Side-chain changes in a minibinder against a DUF4143 domain-containing protein

The starting design was a 66-residue minibinder with a sheet of five strands, and it had no reliably defined position on its target, a DUF4143 domain-containing protein from an unclassified member of candidate division NC10. All structures and binding effects described here were computed, and none was measured.

Target sequence: MELKAYQAYRNPELDIRYWRTSTGMEVDFILGEMDVALEIKGARRVHEGDLKGLTALLTEHKAKHPLLISLEREPRKIGAKVRALPWEMFLRELWSGALGV

Starting binder sequence: GGYTFFSQSGDDFLAAYYDLSSNRLVVLRRRGDRLRLSFYRNVSLAESERIARELAGRPVEVRRIP

Each mutant was built on the best design up to that point, the working design, and compared with it. All changes were in the binder.

1. F6I replaced an aromatic ring on the first strand with a smaller, branched side chain. With the binder unplaced, F6 had no assignable partner. Predicted binding decreased relative to the starting design, which was retained. The mutant was equally hard to place, so contacts could not explain the difference.

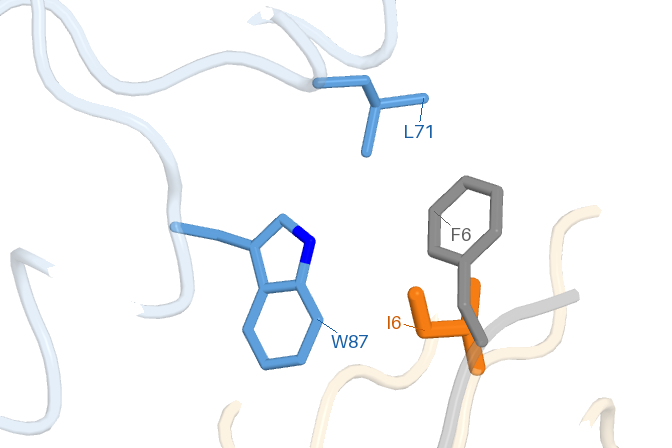
F6I near target L71 and W87, with the old side chain in gray, the new one in orange and target residues in blue. Each close-up shows one of several predicted models, with close polar atoms joined by dashes; the text counts only contacts that most of the models share.

2. A15F put a phenyl ring on the second strand, where the alanine likewise had no defined contacts. The binder bearing it was predicted to outperform the starting design by a wide margin, and became the working design. It now had a definite position, with F15 against target L71 and W87. The ring probably anchored it by covering nonpolar surface that a methyl group could not fill.

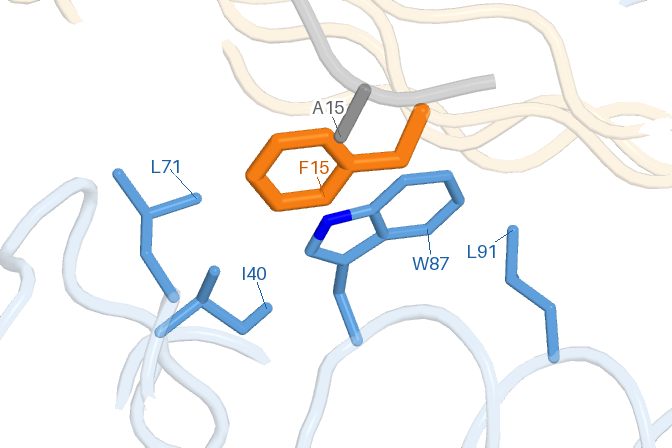
A15F with target I40, L71, W87 and L91.

3. R34W, on the fourth strand, replaced an arginine that lay against target D15 and formed a salt bridge with it, close to the like charge of target R17. The mutant came out behind the working design in the prediction and was dropped. W34 found no lasting partner, while binder L37 lost target F29 and binder I65 lost target E88. In this pose, a bulky neutral ring was apparently a poor exchange for an ion pair.

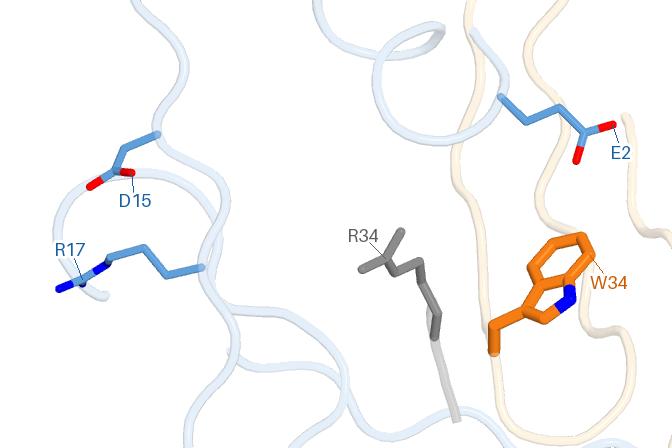
R34W with target E2, D15 and R17.

4. R29L, on the third strand, removed an arginine that formed a salt bridge with target E13. Binding was expected to increase, and the change was carried forward. L29 itself made no persistent contact, but the binder shifted, bringing its L28 against target F29 and separating its I65 from target E88. The benefit was probably indirect, with the new seating worth more than an exposed salt bridge.

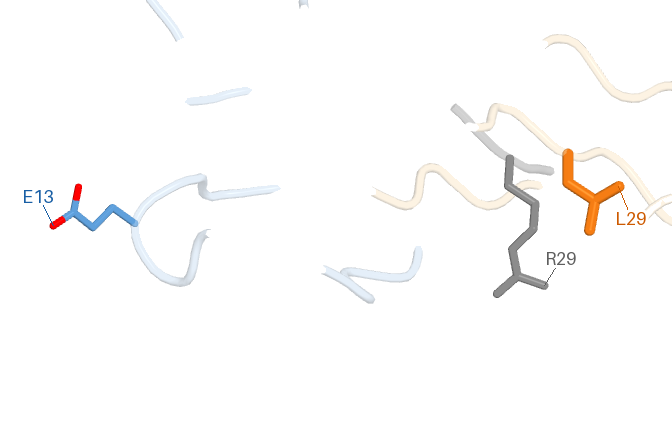
R29L with target E13.

5. R24K exchanged one long, positive side chain for another on the third strand, where the arginine rested against target W95. The mutant was predicted to perform like the working design and was not adopted. K24 kept the contact, suggesting that either side chain could lie along the indole ring. Binder R63 also moved away from the like charge of target R73, with no evident benefit.

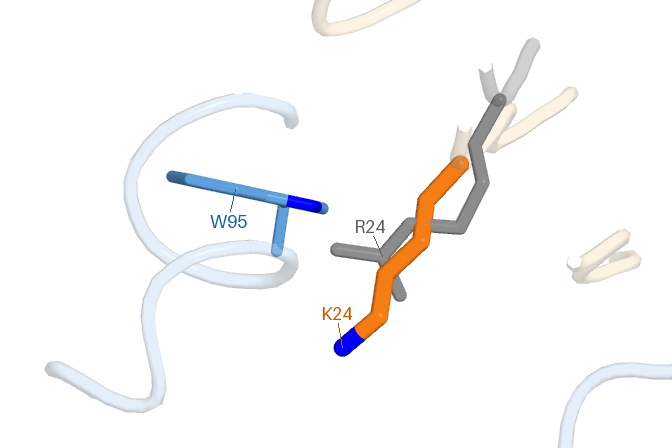
R24K with target W95.

6. L28Y+R36Y+R63Q altered three strands. L28 had touched target F29 and I40, R36 had leaned on target Y6, and R63 had paired with target E88 while lying near target R73. The prediction put this mutant far behind the working design, and it was discarded. The binder no longer had a dependable position. Crowding at position 28 and loss of the salt bridge were both plausible causes, but the changes could not be separated.

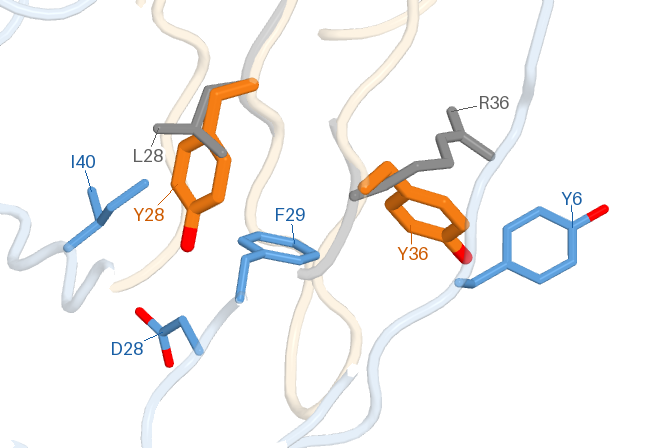
L28Y and R36Y with target Y6, D28, F29 and I40.

7. Y17E put a carboxylate on the second strand in place of a ring that lay across L91, R92 and W95 of a target helix. Predicted binding fell sharply, and the tyrosine stayed. The mutant could not be placed with any confidence. Although a glutamate might have paired with target R92, this site seemed to need a broad ring over its leucine and tryptophan, where burying a charge would be costly.

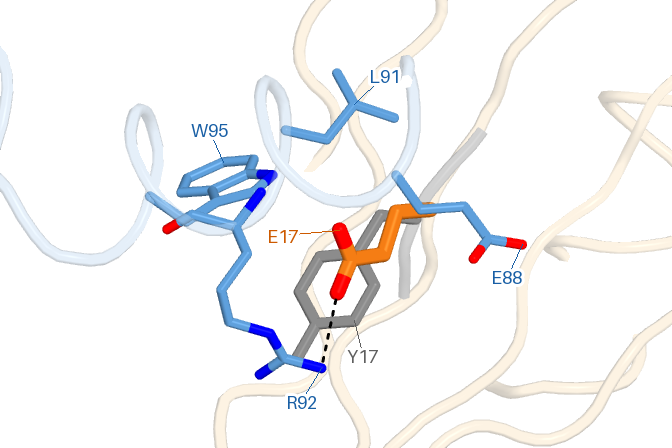
Y17E with target E88, L91, R92 and W95.

8. R24T+L35A+L37V shortened three side chains. R24 had contacted target W95, and on the fourth strand L35 had reached target D28, F29 and I40, and L37 target F29 and L94. This binder was predicted to underperform the working design and was set aside. T24 still met W95, A35 kept only F29, and V37 touched target L14 and L94. The pose shifted, so that binder V26 traded target L91 for W95 and binder R30 paired with target D28. Thinner nonpolar packing was a likely cause, though no one change could be blamed.

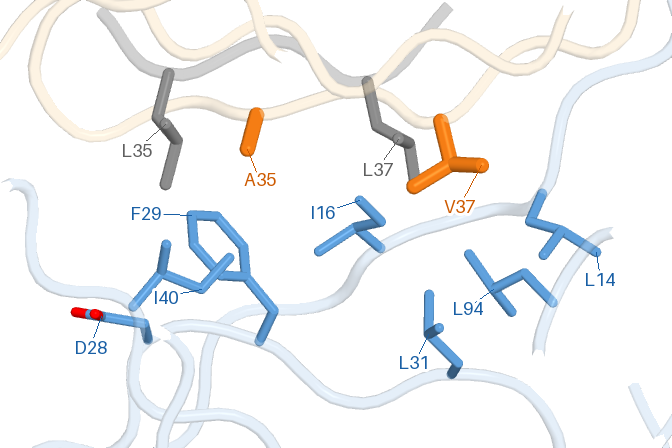
L37V and L35A with target L14, I16, D28, F29, L31, I40 and L94.

9. D33K reversed the charge of a loop residue that had no regular contact with the target. The mutant came out level with the working design in the calculation, so D33 was kept. K33 was also unengaged, and binder L28 lost its contact with target F29. Charge apparently mattered little at this peripheral position.

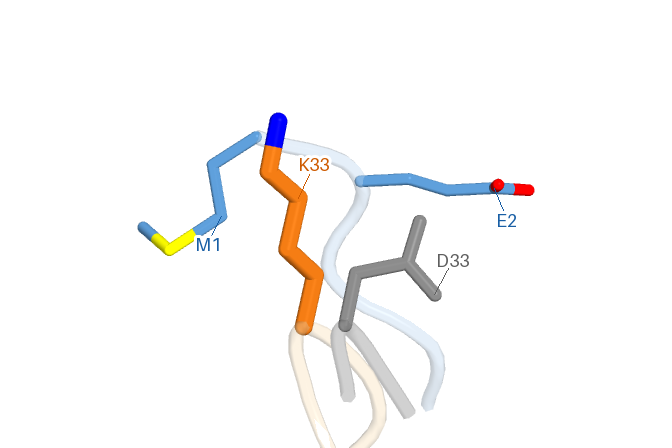
D33K with target M1 and E2.

10. L28W placed the largest aromatic side chain where the leucine had nestled against target F29 and I40. Binding was expected to decrease greatly, and the change was rejected. The binder lost its defined position, as it had with the mutant containing L28Y, but here a single change was responsible. A space suited to leucine probably could not take a rigid indole without pushing the sheet off the target.

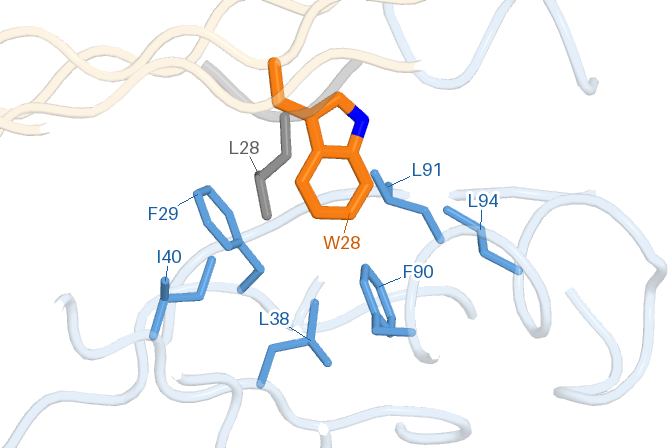
L28W with target F29, L38, I40, F90, L91 and L94.

11. R24Y+R34D+F39I changed the arginine against target W95, an arginine that by now had no stable partner, and a fourth-strand ring lying on target L14 and L94. The mutant was predicted to do worse than the working design and was not kept. Y24 stayed on W95, D34 only grazed target K4, and I39 merely brushed target A8 and Y9. Loss of the ring's nonpolar contacts was the most visible explanation, though it was not tested alone.

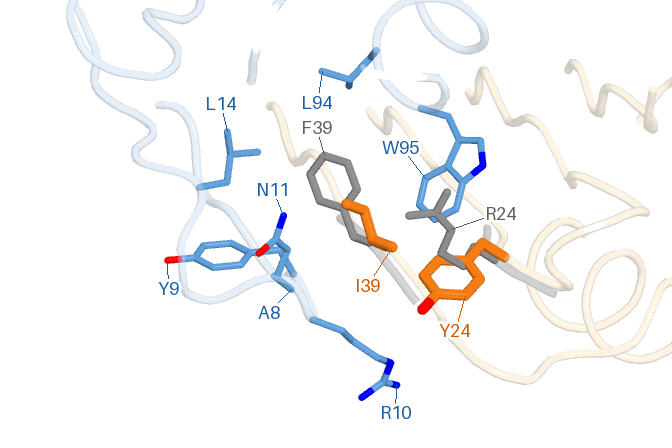
F39I and R24Y with target A8, Y9, R10, N11, L14, L94 and W95.

12. F6K introduced a flexible, charged side chain where the ring now sat against target L71 and W87. It came out far behind the working design in predicted binding, and F6 remained. K6 held on to W87 but not L71, and the binder shifted, with its R30 forming a salt bridge to target D28. Since isoleucine had also fared worse here, the site probably favored a flat aromatic face, beyond nonpolar character alone.

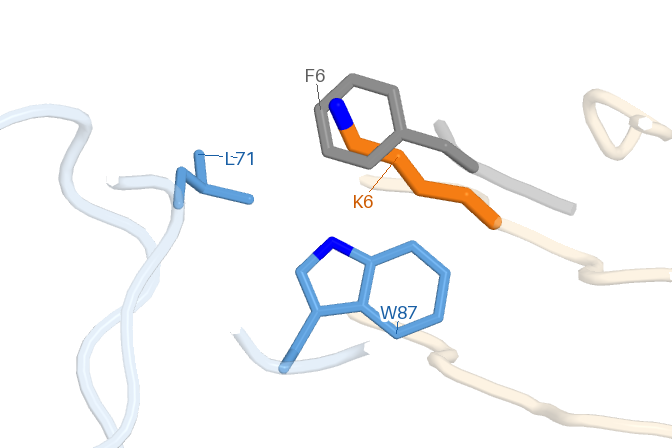
F6K with target L71 and W87.

13. R24K+V26I+G57P combined changes at R24, against target W95, at V26, against target L91 from the same strand, and at a loop glycine with no sustained target contact. Predicted binding increased, and all three changes entered the working design. K24 stayed on W95, I26 reached target L91, L94 and W95, and P57 remained off the interface. Binder L28 lost target F29, and binder R63 left the vicinity of target R73. As R24K alone had been neutral, fuller packing by isoleucine was a likely source of the gain, but loop stiffening by proline could also have contributed.

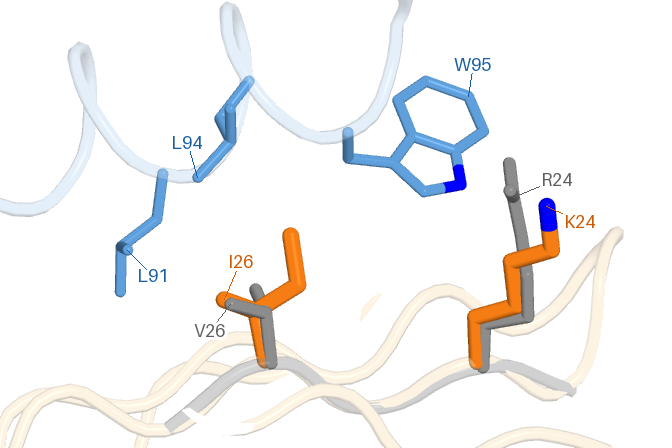
V26I and R24K with target L91, L94 and W95.

14. F13R+L28Q+I65M replaced three nonpolar residues: F13 of the second strand had covered target I40 and G42, L28 had touched target I40, and I65 of the fifth strand had rested on target R92. The binder bearing them was predicted to underperform the working design badly and was discarded. It had no well-defined pose. Surrounding I40 with charged and polar groups probably disrupted the packing, although the share of each change was unknown.

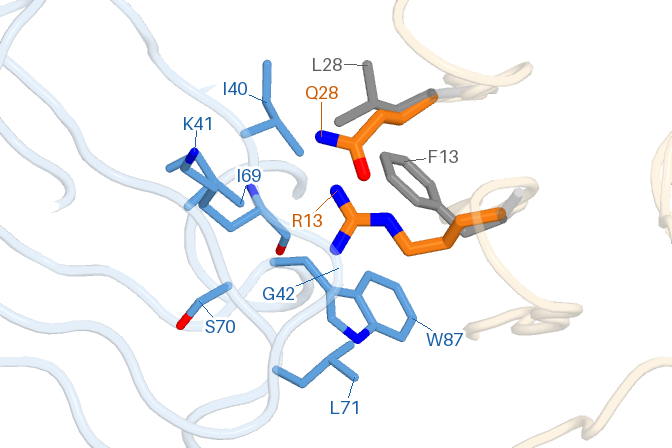
L28Q and F13R, laid onto the earlier design's pose, with target I40, K41, G42, I69, S70, L71 and W87.

15. F15A restored the original alanine in place of the ring against target L71 and W87. The prediction placed it far behind the working design, so F15 was retained. A15 still touched W87 but could not reach L71. This mirrored the second mutant and suggested that the later changes had not made the ring dispensable.

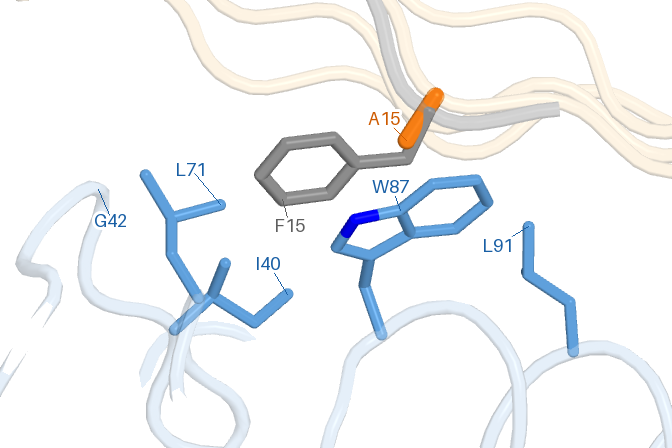
F15A with target I40, G42, L71, W87 and L91.

16. T4N+R36K+L37V altered a first-strand threonine against target W87 and E88, an arginine that skimmed target F29, and a leucine against target F29, L31 and L94. Binding was expected to drop steeply, and the mutant was abandoned. N4 kept its contacts and added a hydrogen bond to E88, K36 still skimmed F29, and V37 retained only F29. Binder L28 gained target F90 and L91, while binder I65 lost target R92. The new contacts may not have offset valine's shorter reach, but L37V was again not isolated.

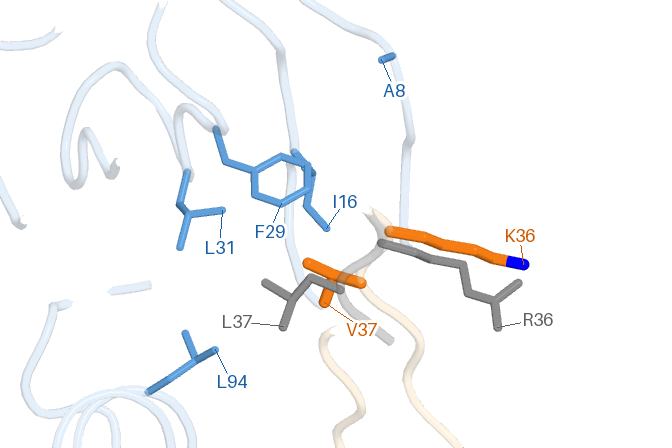
L37V and R36K with target A8, I16, F29, L31 and L94.

17. R41Q removed the charge from a fourth-strand residue that only glanced off target N11. The mutant was predicted to perform much like the working design, which stayed unchanged. Q41 made a similarly faint contact with target R10, so neither side chain seemed to contribute much at this edge.

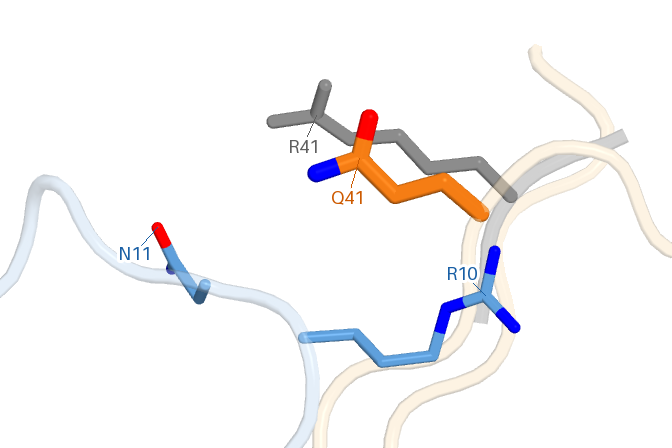
R41Q with target R10 and N11.

18. L28F+L35F+R63N replaced the leucine against target I40, the leucine against target D28, F29 and I40, and the arginine paired with target E88. It came out far behind the working design in the prediction and was rejected. F28 touched target F29, I40 and F90, F35 kept the leucine's partners, and N63 had none. Binder L37 traded target F29 for I16 and binder F39 gained target N11, but binder F13 lost target G42 and binder S22 lost its hydrogen bond to target W95. The larger rings may have disturbed the surrounding fit, though the missing salt bridge could also have mattered.

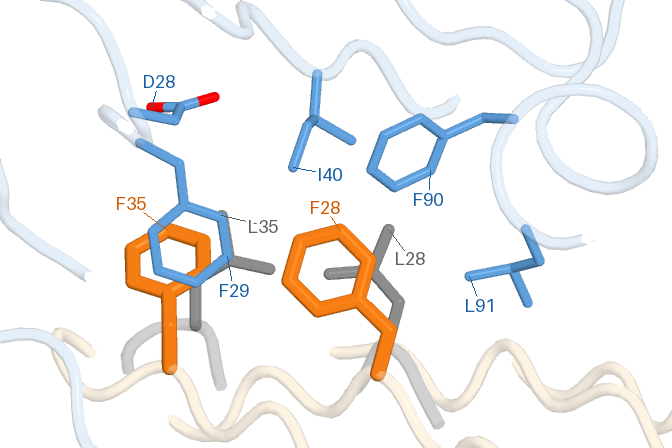
L35F and L28F with target D28, F29, I40, F90 and L91.

The best design overall was the thirteenth mutant, carrying A15F+R24K+V26I+R29L+G57P. It had a confidently modelled interface and was predicted to bind far better than the start.

Final binder sequence: GGYTFFSQSGDDFLFAYYDLSSNKLIVLLRRGDRLRLSFYRNVSLAESERIARELAPRPVEVRRIP

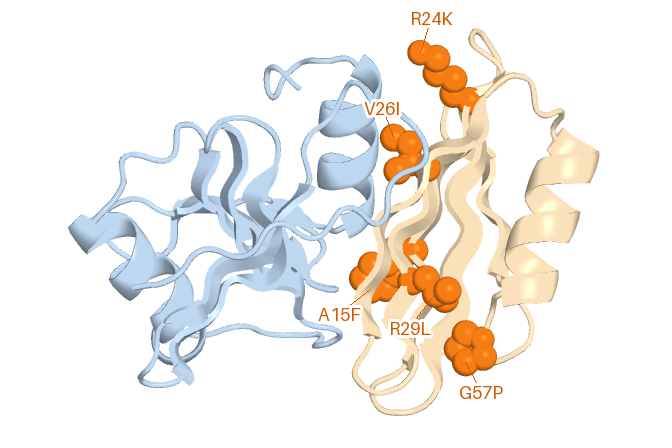
The final complex, with the target in pale blue, the binder in pale orange and side chains that differ from the start as orange spheres.

For this target, the predictions favored a binder sheet presenting a broad, closely fitted nonpolar face. The clearest needs were aromatic side chains at binder positions 6 and 15, over target L71 and W87, and at 17, over target L91, R92 and W95. Medium-sized aliphatic residues suited the middle of the face, with I26 on target L91, L94 and W95, L28 and L35 at target I40, and L37 on target F29, L31 and L94. Binder F13 covered target I40 and G42, and binder F39 covered target L14 and L94. Apart from position 28, the evidence for these aliphatic residues and for F13 and F39 came only from combined changes.

Around that face, the model placed binder R63 in a salt bridge with target E88, and had binder Q8 and S22 hydrogen-bonding to the target's G42 backbone and W95, respectively. Binder position 24 accepted arginine or lysine, and positions 33 and 41 tolerated the charge changes tried. The predictions argued against putting charge in place of the aromatic anchors, shortening the central side chains, or enlarging L28, and an added salt bridge or hydrogen bond did not rescue mutants that had lost nonpolar packing.